# Changes to an antibody Fv modelled against a bacterial heavy-metal-associated domain

The starting design was an antibody Fv modelled on a bacterial heavy-metal-associated domain-containing protein. The structures and binding effects described here are computed estimates and have not been confirmed by experiment.

Target: MKENNISRYAEKKENALMETVVLKVSGMETEKDPKKVRRAAKQFEGVSKVTVNQETGEVEVGFEPPATLNVIKLAIEEEGFTVSE

Starting design: VH: DVQLQESGPSLVKPSQTLSLTCSVTGDSVSGGLWSWIRKFPGNRLEYMGYVRYDGSTYYNPSLKSRISITRDTSKNQYYLDLNSVTTEDTATYYCANGKGQYWGQGTLVTVSA VL: DIVLTQSPATLSVTPGNSVSLSCRASQSVGDLLHWYQQKSHESPRLLIKAVYFRESGIPSRFSGSGSGTDFTLSINSVETEDFGMYFCQQLQSGSYTFGGGTKLEIK

Residues are numbered sequentially along each chain, not by an antibody scheme. The Fv lay along the target helix running from N70 to E79. Light-chain L32, A50 and L91 covered its hydrophobic V71 and L74, while light-chain H34 and K49 and heavy-chain K99 engaged its acidic E78 and E79. On one side, light-chain F53 rested on target loop residues F44, E45 and P66, and light-chain D31 hydrogen-bonded to target T68. On the other, heavy-chain L33, R52 and Y53 gathered around target G80.

Each mutant was compared with its parent, the best design up to that point.

## Light-chain L91→K

The light-chain L91→K mutant, altered in CDR-L3, outperformed the starting design in silico. Leucine had packed only on target L74. Lysine kept that contact, reached target E78 and formed a salt bridge with it. Its hydrocarbon stem and charged tip probably suited a helix face where a leucine lies beside a glutamate.

Elsewhere, light-chain H34 lost its hydrogen bond to target E78, while heavy-chain G32 gained a backbone hydrogen bond with target E79. This mutant became the parent.

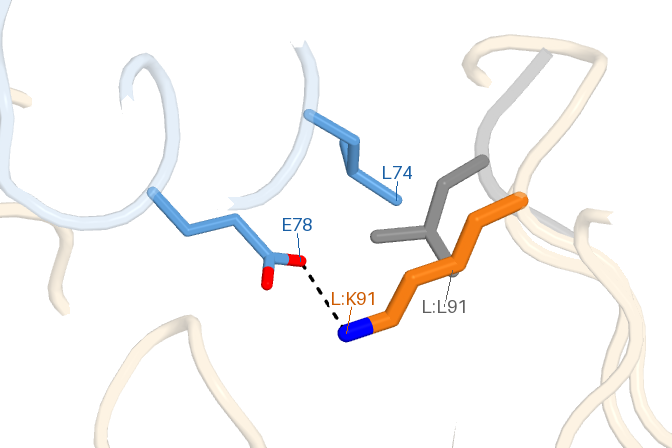
Light-chain L91→K beside target L74 and E78, with the old side chain gray, the new one orange and target residues blue. Throughout, dashed lines are the polar contacts of just the one model drawn; the text goes by what most predictions agree on, which may be fewer bonds.

## Light-chain Y52→S

Light-chain Y52→S in CDR-L2 was predicted to be tolerated, without gain. Tyrosine had packed on target P66, whereas serine made no lasting contact, suggesting that this packing contributed little. The parent was retained.

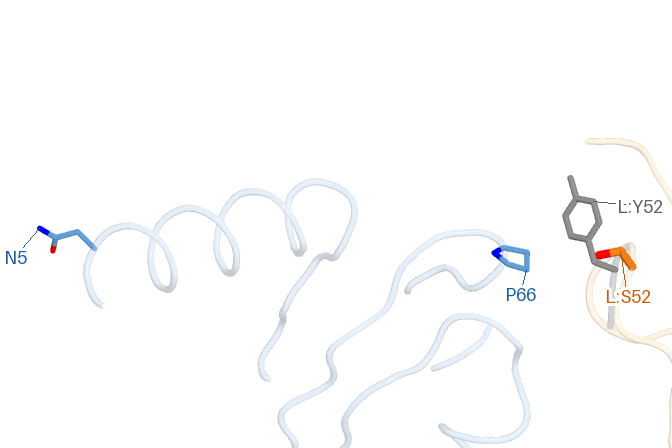
Light-chain Y52→S with target N5 and P66.

## Heavy-chain Y53→T/K99→P and light-chain Y52→Q

The combination of heavy-chain Y53→T/K99→P and light-chain Y52→Q was expected to enhance affinity. In CDR-H2, threonine kept the tyrosine's packing on target G80 and added a hydrogen bond to its backbone. Because glycine has no side chain, its backbone is accessible to a short polar residue.

In CDR-H3, proline gave up the lysine's salt bridge with target E79 and packed on E78 instead. Light-chain Q52 only grazed target P66. No single change could be credited, and all three were carried into the new parent.

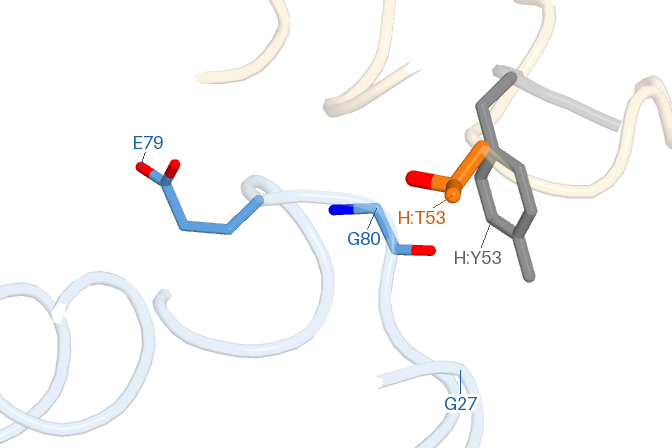
Heavy-chain Y53→T with target G27, E79 and G80.

## Light-chain V51→A

The predicted effect of light-chain V51→A was neutral. Neither residue at this CDR-L2 position held a contact with the target, and the parent kept its valine.

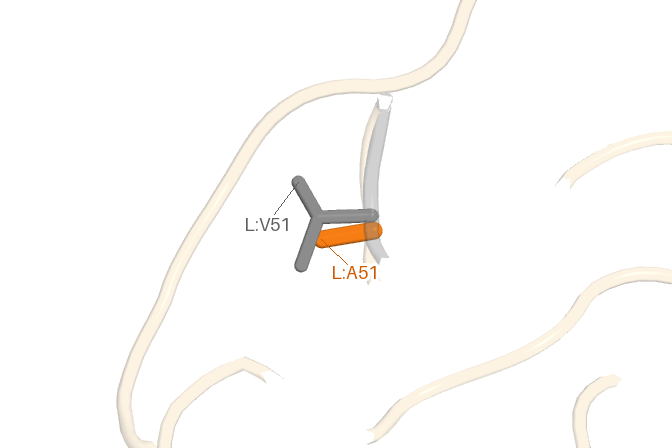
Light-chain V51→A, with no target residue near enough to be drawn.

## Heavy-chain G31→S

Heavy-chain G31→S in CDR-H1 was level with the parent by the score. Glycine had only brushed target E79, while serine hydrogen-bonded to target K36. A bond at the rim may gain little because it replaces bonds to water. The change was not kept.

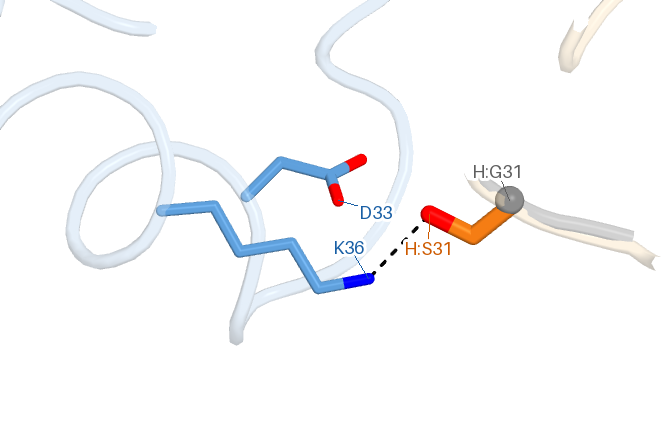
Heavy-chain G31→S with target D33 and K36.

## Light-chain F53→L

Light-chain F53→L in CDR-L2 underperformed in silico and was discarded. The ring had spanned target F44, E45 and P66, but leucine reached only F44. The likely cost was reduced coverage of these loops with no new interaction in return.

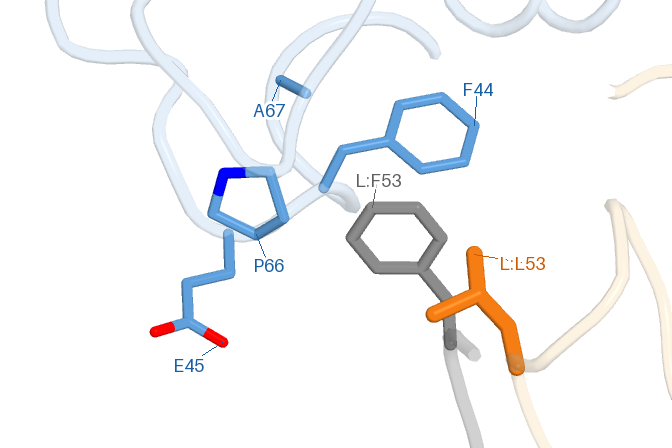
Light-chain F53→L with target F44, E45, P66 and A67.

## Heavy-chain G32→A

With heavy-chain G32→A, predicted affinity was essentially unchanged. The backbone hydrogen bond from this CDR-H1 position to target E79 disappeared, and alanine lay only loosely against E79 and G80. New backbone bonds, from heavy-chain G31 to target K36 and from heavy-chain T53 to target G80, may have compensated. The parent stood.

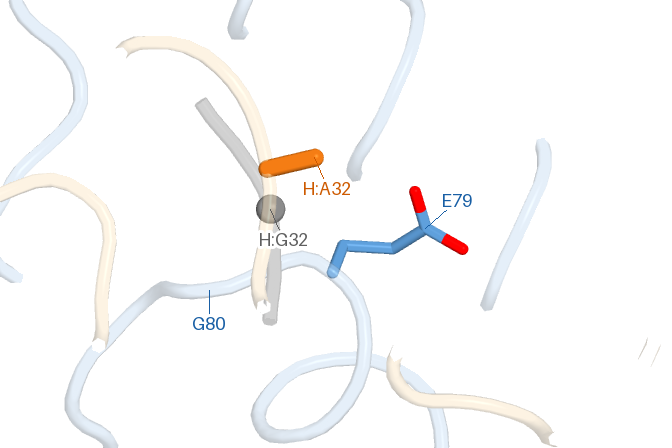
Heavy-chain G32→A with target E79 and G80.

## Light-chain F53→D

Light-chain F53→D was predicted to be tolerated but did not displace the parent. Like leucine, aspartate retained packing only on target F44, but it also hydrogen-bonded to the backbone of target E45. Heavy-chain L33 meanwhile gained a backbone bond with target E78. These polar contacts perhaps offset the loss of the ring.

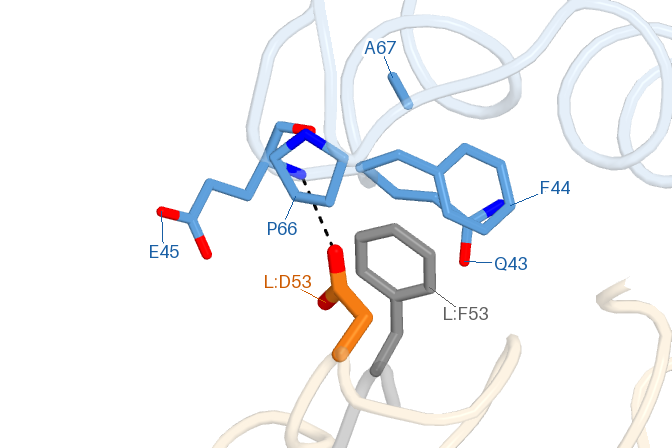
Light-chain F53→D with target Q43, F44, E45, P66 and A67.

## Heavy-chain T53→H/G98→F and light-chain Q52→G

The mutant carrying heavy-chain T53→H/G98→F and light-chain Q52→G was far inferior by the score and was rejected. Histidine preserved both of the threonine's interactions with target G80, and light-chain G52 lost only a marginal contact with target P66. In CDR-H3, phenylalanine packed on target E78, which glycine had scarcely reached. The contacts did not explain so large a loss, although crowding beside E78 was a possibility.

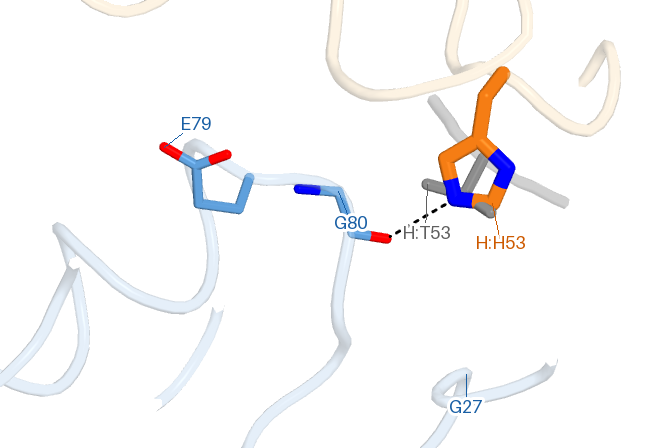
Heavy-chain T53→H with target G27, E79 and G80.

## Heavy-chain G31→S and light-chain D31→E/G94→F

Together, heavy-chain G31→S and light-chain D31→E/G94→F matched the parent in silico and were not adopted. The serine hydrogen-bonded to target D33 and K36. In CDR-L1, glutamate retained the aspartate's hydrogen bond and packing with target T68 and extended to V71. Light-chain position 94 in CDR-L3 formed no stable contact as either residue.

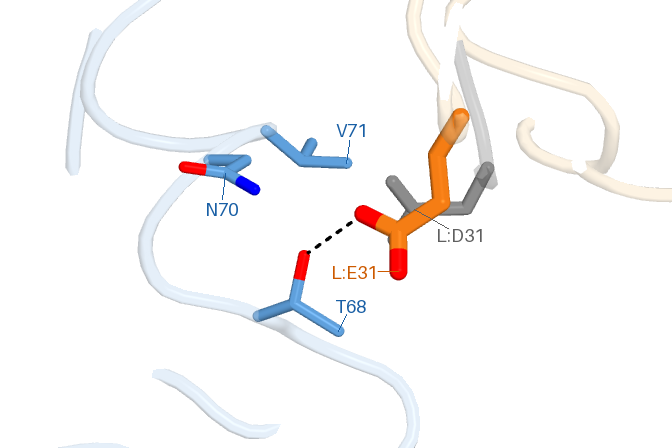
Light-chain D31→E with target T68, N70 and V71.

## Light-chain D31→F

Light-chain D31→F was predicted to be severely damaging. Phenylalanine packed on target V71 but lost the contacts with T68, and the pose shifted. Across the interface, heavy-chain G32 and T53 lost their hydrogen bonds to the backbone of target E79 and G80, and new contacts did not make up the loss. A carboxylate accepting a hydrogen bond from target T68 thus appeared to help position the whole Fv. Aspartate was retained.

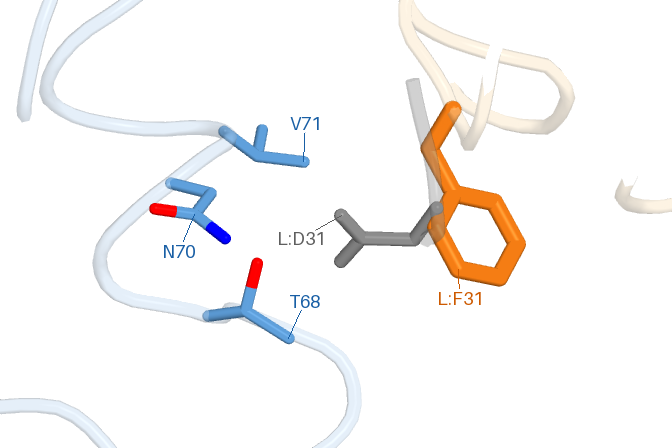
Light-chain D31→F with target T68, N70 and V71.

## Heavy-chain G32→P/R52→S/P99→E

Heavy-chain G32→P/R52→S/P99→E had no appreciable predicted effect. Proline at 32 packed on target E79 in place of the backbone bond, and serine lost the arginine's hydrogen bonds to target F81 and T82. Glutamate at 99 exchanged packing on target E78 for a position near the like-charged E79. These apparent costs may have been balanced by new hydrogen bonds to target E78 from light-chain Y96 and the heavy-chain L33 backbone. The parent was unchanged.

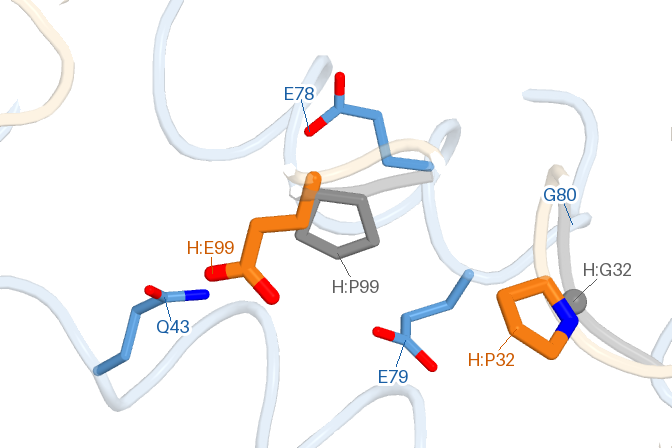
Heavy-chain G32→P/P99→E with target Q43, E78, E79 and G80.

## Heavy-chain G32→Y/G98→H and light-chain Y96→F

The predicted effect of heavy-chain G32→Y/G98→H with light-chain Y96→F was strongly negative. In the parent, heavy-chain G32 had bonded to the backbone of target E79, while heavy-chain G98 and light-chain Y96 lay lightly against E78. The mutant could not be placed reliably on the target, so its contacts were unknown. Two rings replacing glycines may have obstructed the approach to the helix. All three changes were dropped.

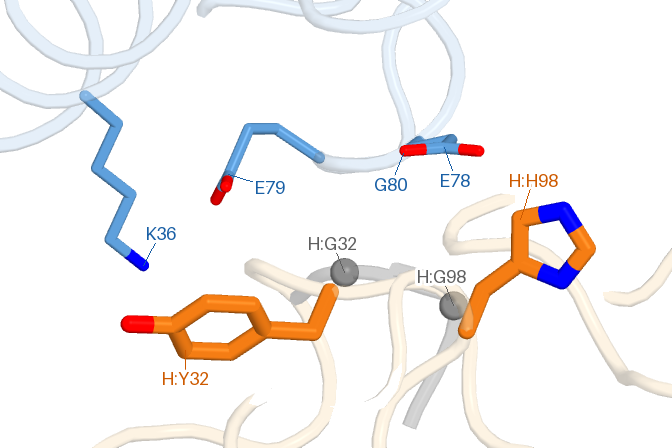
Heavy-chain G32→Y/G98→H with target K36, E78, E79 and G80.

## Light-chain K49→Y/Q52→V/F53→I

Light-chain K49→Y/Q52→V/F53→I performed like the parent in silico and was set aside. At framework position 49, tyrosine traded the lysine's hydrogen bond to target Q43 for one to E78, and packed on target F44 and E78. Valine lost the faint contact with target P66, and isoleucine reached only F44. The new tyrosine may have made up for the missing phenylalanine, though it was not tested alone.

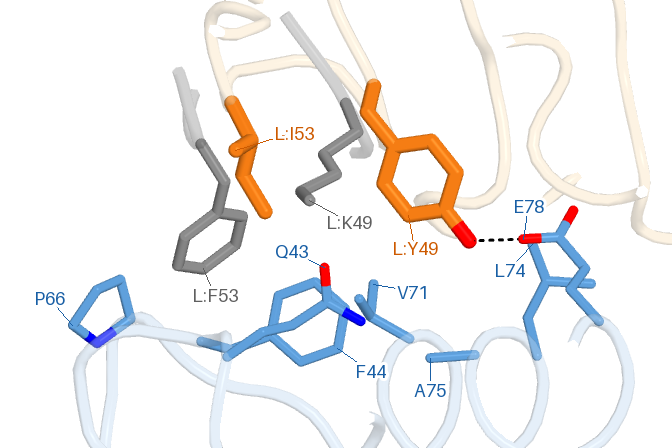
Light-chain K49→Y/F53→I with target Q43, F44, P66, V71, L74, A75 and E78.

## Light-chain K91→N

Light-chain K91→N was predicted to be tolerated, and lysine remained in the parent. Asparagine still packed on target L74 and replaced the salt bridge to E78 with a hydrogen bond. Light-chain K49 lost its bond to target Q43 and formed a salt bridge with E78. A polar partner for this glutamate therefore seemed sufficient at position 91, at least with another lysine nearby.

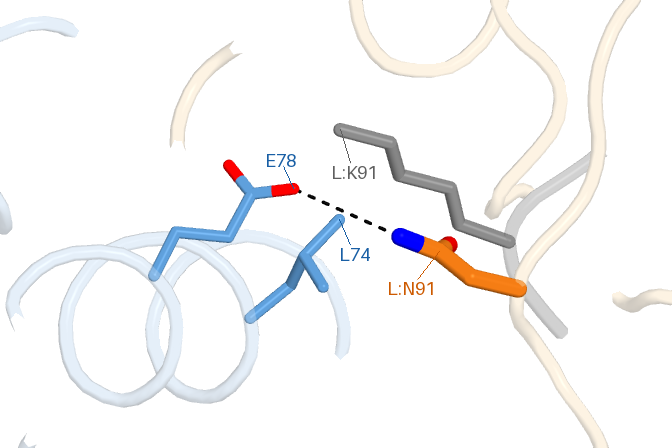
Light-chain K91→N with target L74 and E78.

## Heavy-chain G98→K

Heavy-chain G98→K was expected to reduce affinity and was not kept. Lysine packed on target E78 without forming a salt bridge, and heavy-chain G32 and T53 lost their bonds to the target backbone. This single change supported the inference that position 98 had little room for a large side chain, even one of complementary charge.

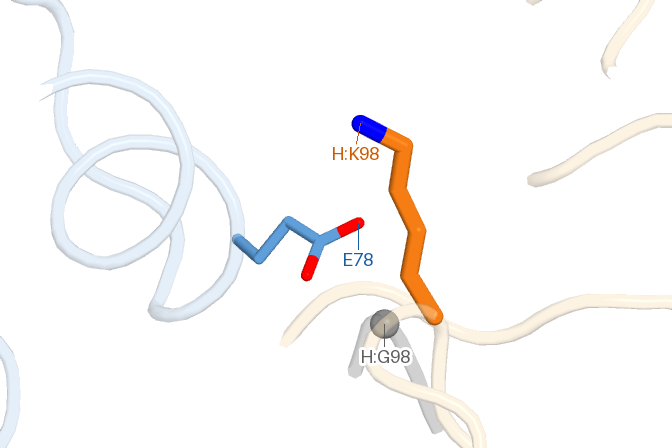
Heavy-chain G98→K with target E78.

## Light-chain L32→F/F53→Y/Y96→D

The light-chain L32→F/F53→Y/Y96→D mutant was inferior by the score, leaving the parent in place. In CDR-L1, phenylalanine kept the leucine's contacts with target N70 and L74 but lost V71. Tyrosine at 53 still covered target F44 and E45 and hydrogen-bonded to the P66 backbone, while aspartate at 96 lost light contacts with target L74 and E78. The bonds from heavy-chain G32 and T53 to the target backbone again broke. The loss could not be assigned to one change.

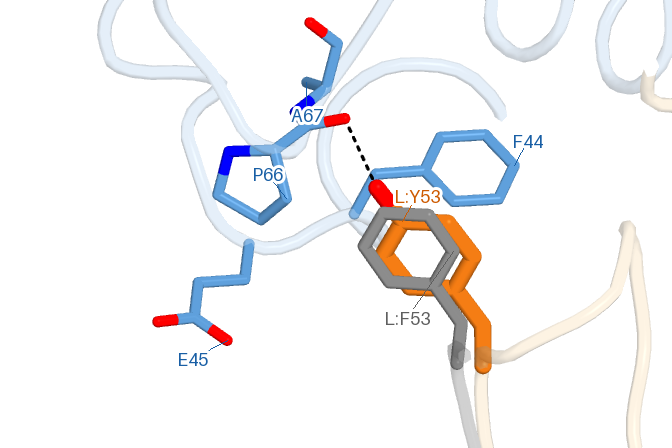
Light-chain F53→Y with target F44, E45, P66 and A67.

## Light-chain Q52→M

Light-chain Q52→M left predicted affinity about the same and was not adopted. Methionine packed on target P66 more fully than glutamine had, again suggesting that this contact mattered little.

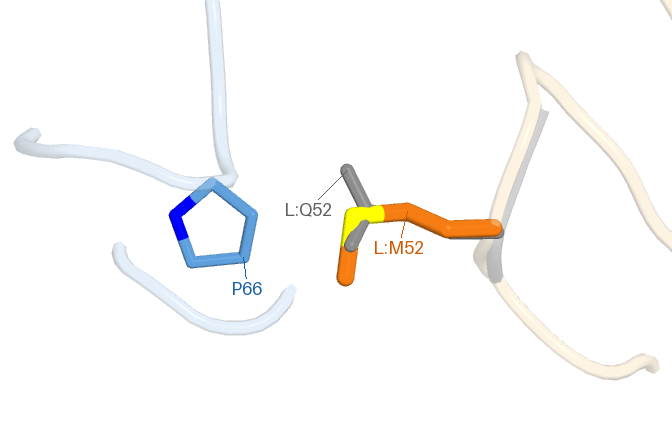
Light-chain Q52→M with target P66.

## The best design and the target's preferences

The best design carried heavy-chain Y53→T/K99→P and light-chain Y52→Q/L91→K. It outperformed the starting design in silico, and its interface was predicted with confidence.

Final design: VH: DVQLQESGPSLVKPSQTLSLTCSVTGDSVSGGLWSWIRKFPGNRLEYMGYVRTDGSTYYNPSLKSRISITRDTSKNQYYLDLNSVTTEDTATYYCANGPGQYWGQGTLVTVSA VL: DIVLTQSPATLSVTPGNSVSLSCRASQSVGDLLHWYQQKSHESPRLLIKAVQFRESGIPSRFSGSGSGTDFTLSINSVETEDFGMYFCQQKQSGSYTFGGGTKLEIK

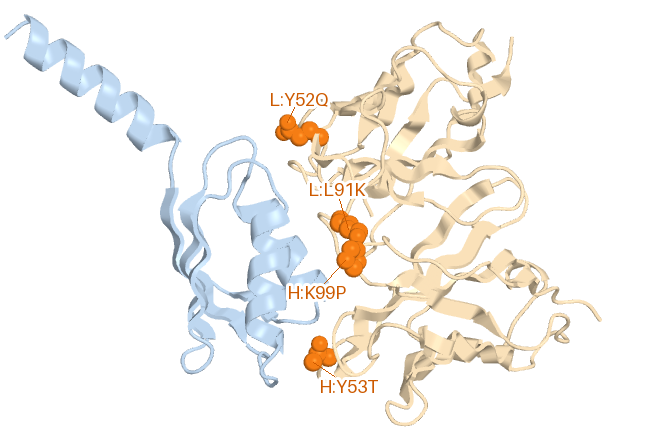
The final complex, with the target pale blue, the binder pale orange and side chains that differ from the start as orange spheres.

The predictions favored a binder that covered the hydrophobic face of the target helix and supplied polar partners around it. Light-chain L32 and A50 covered target V71 and L74, and light-chain position 91 did best with a side chain able both to pack on L74 and to bond to E78, as lysine and asparagine did. At the flanks, the models favored a carboxylate at light-chain 31 for target T68. They also favored phenylalanine at light-chain 53 over target F44, E45 and P66, unless other contacts compensated.

On the heavy chain, G32 and T53 bonded to the backbone of target E79 and G80, with L33 and P99 packed on E78 and R52 reaching F81 and T82. Changes at heavy-chain 31 and light-chain 51 and 52 made little difference on their own. The predictions argued against a large side chain at heavy-chain 98, an aromatic ring in place of light-chain D31, and leucine alone in place of light-chain F53.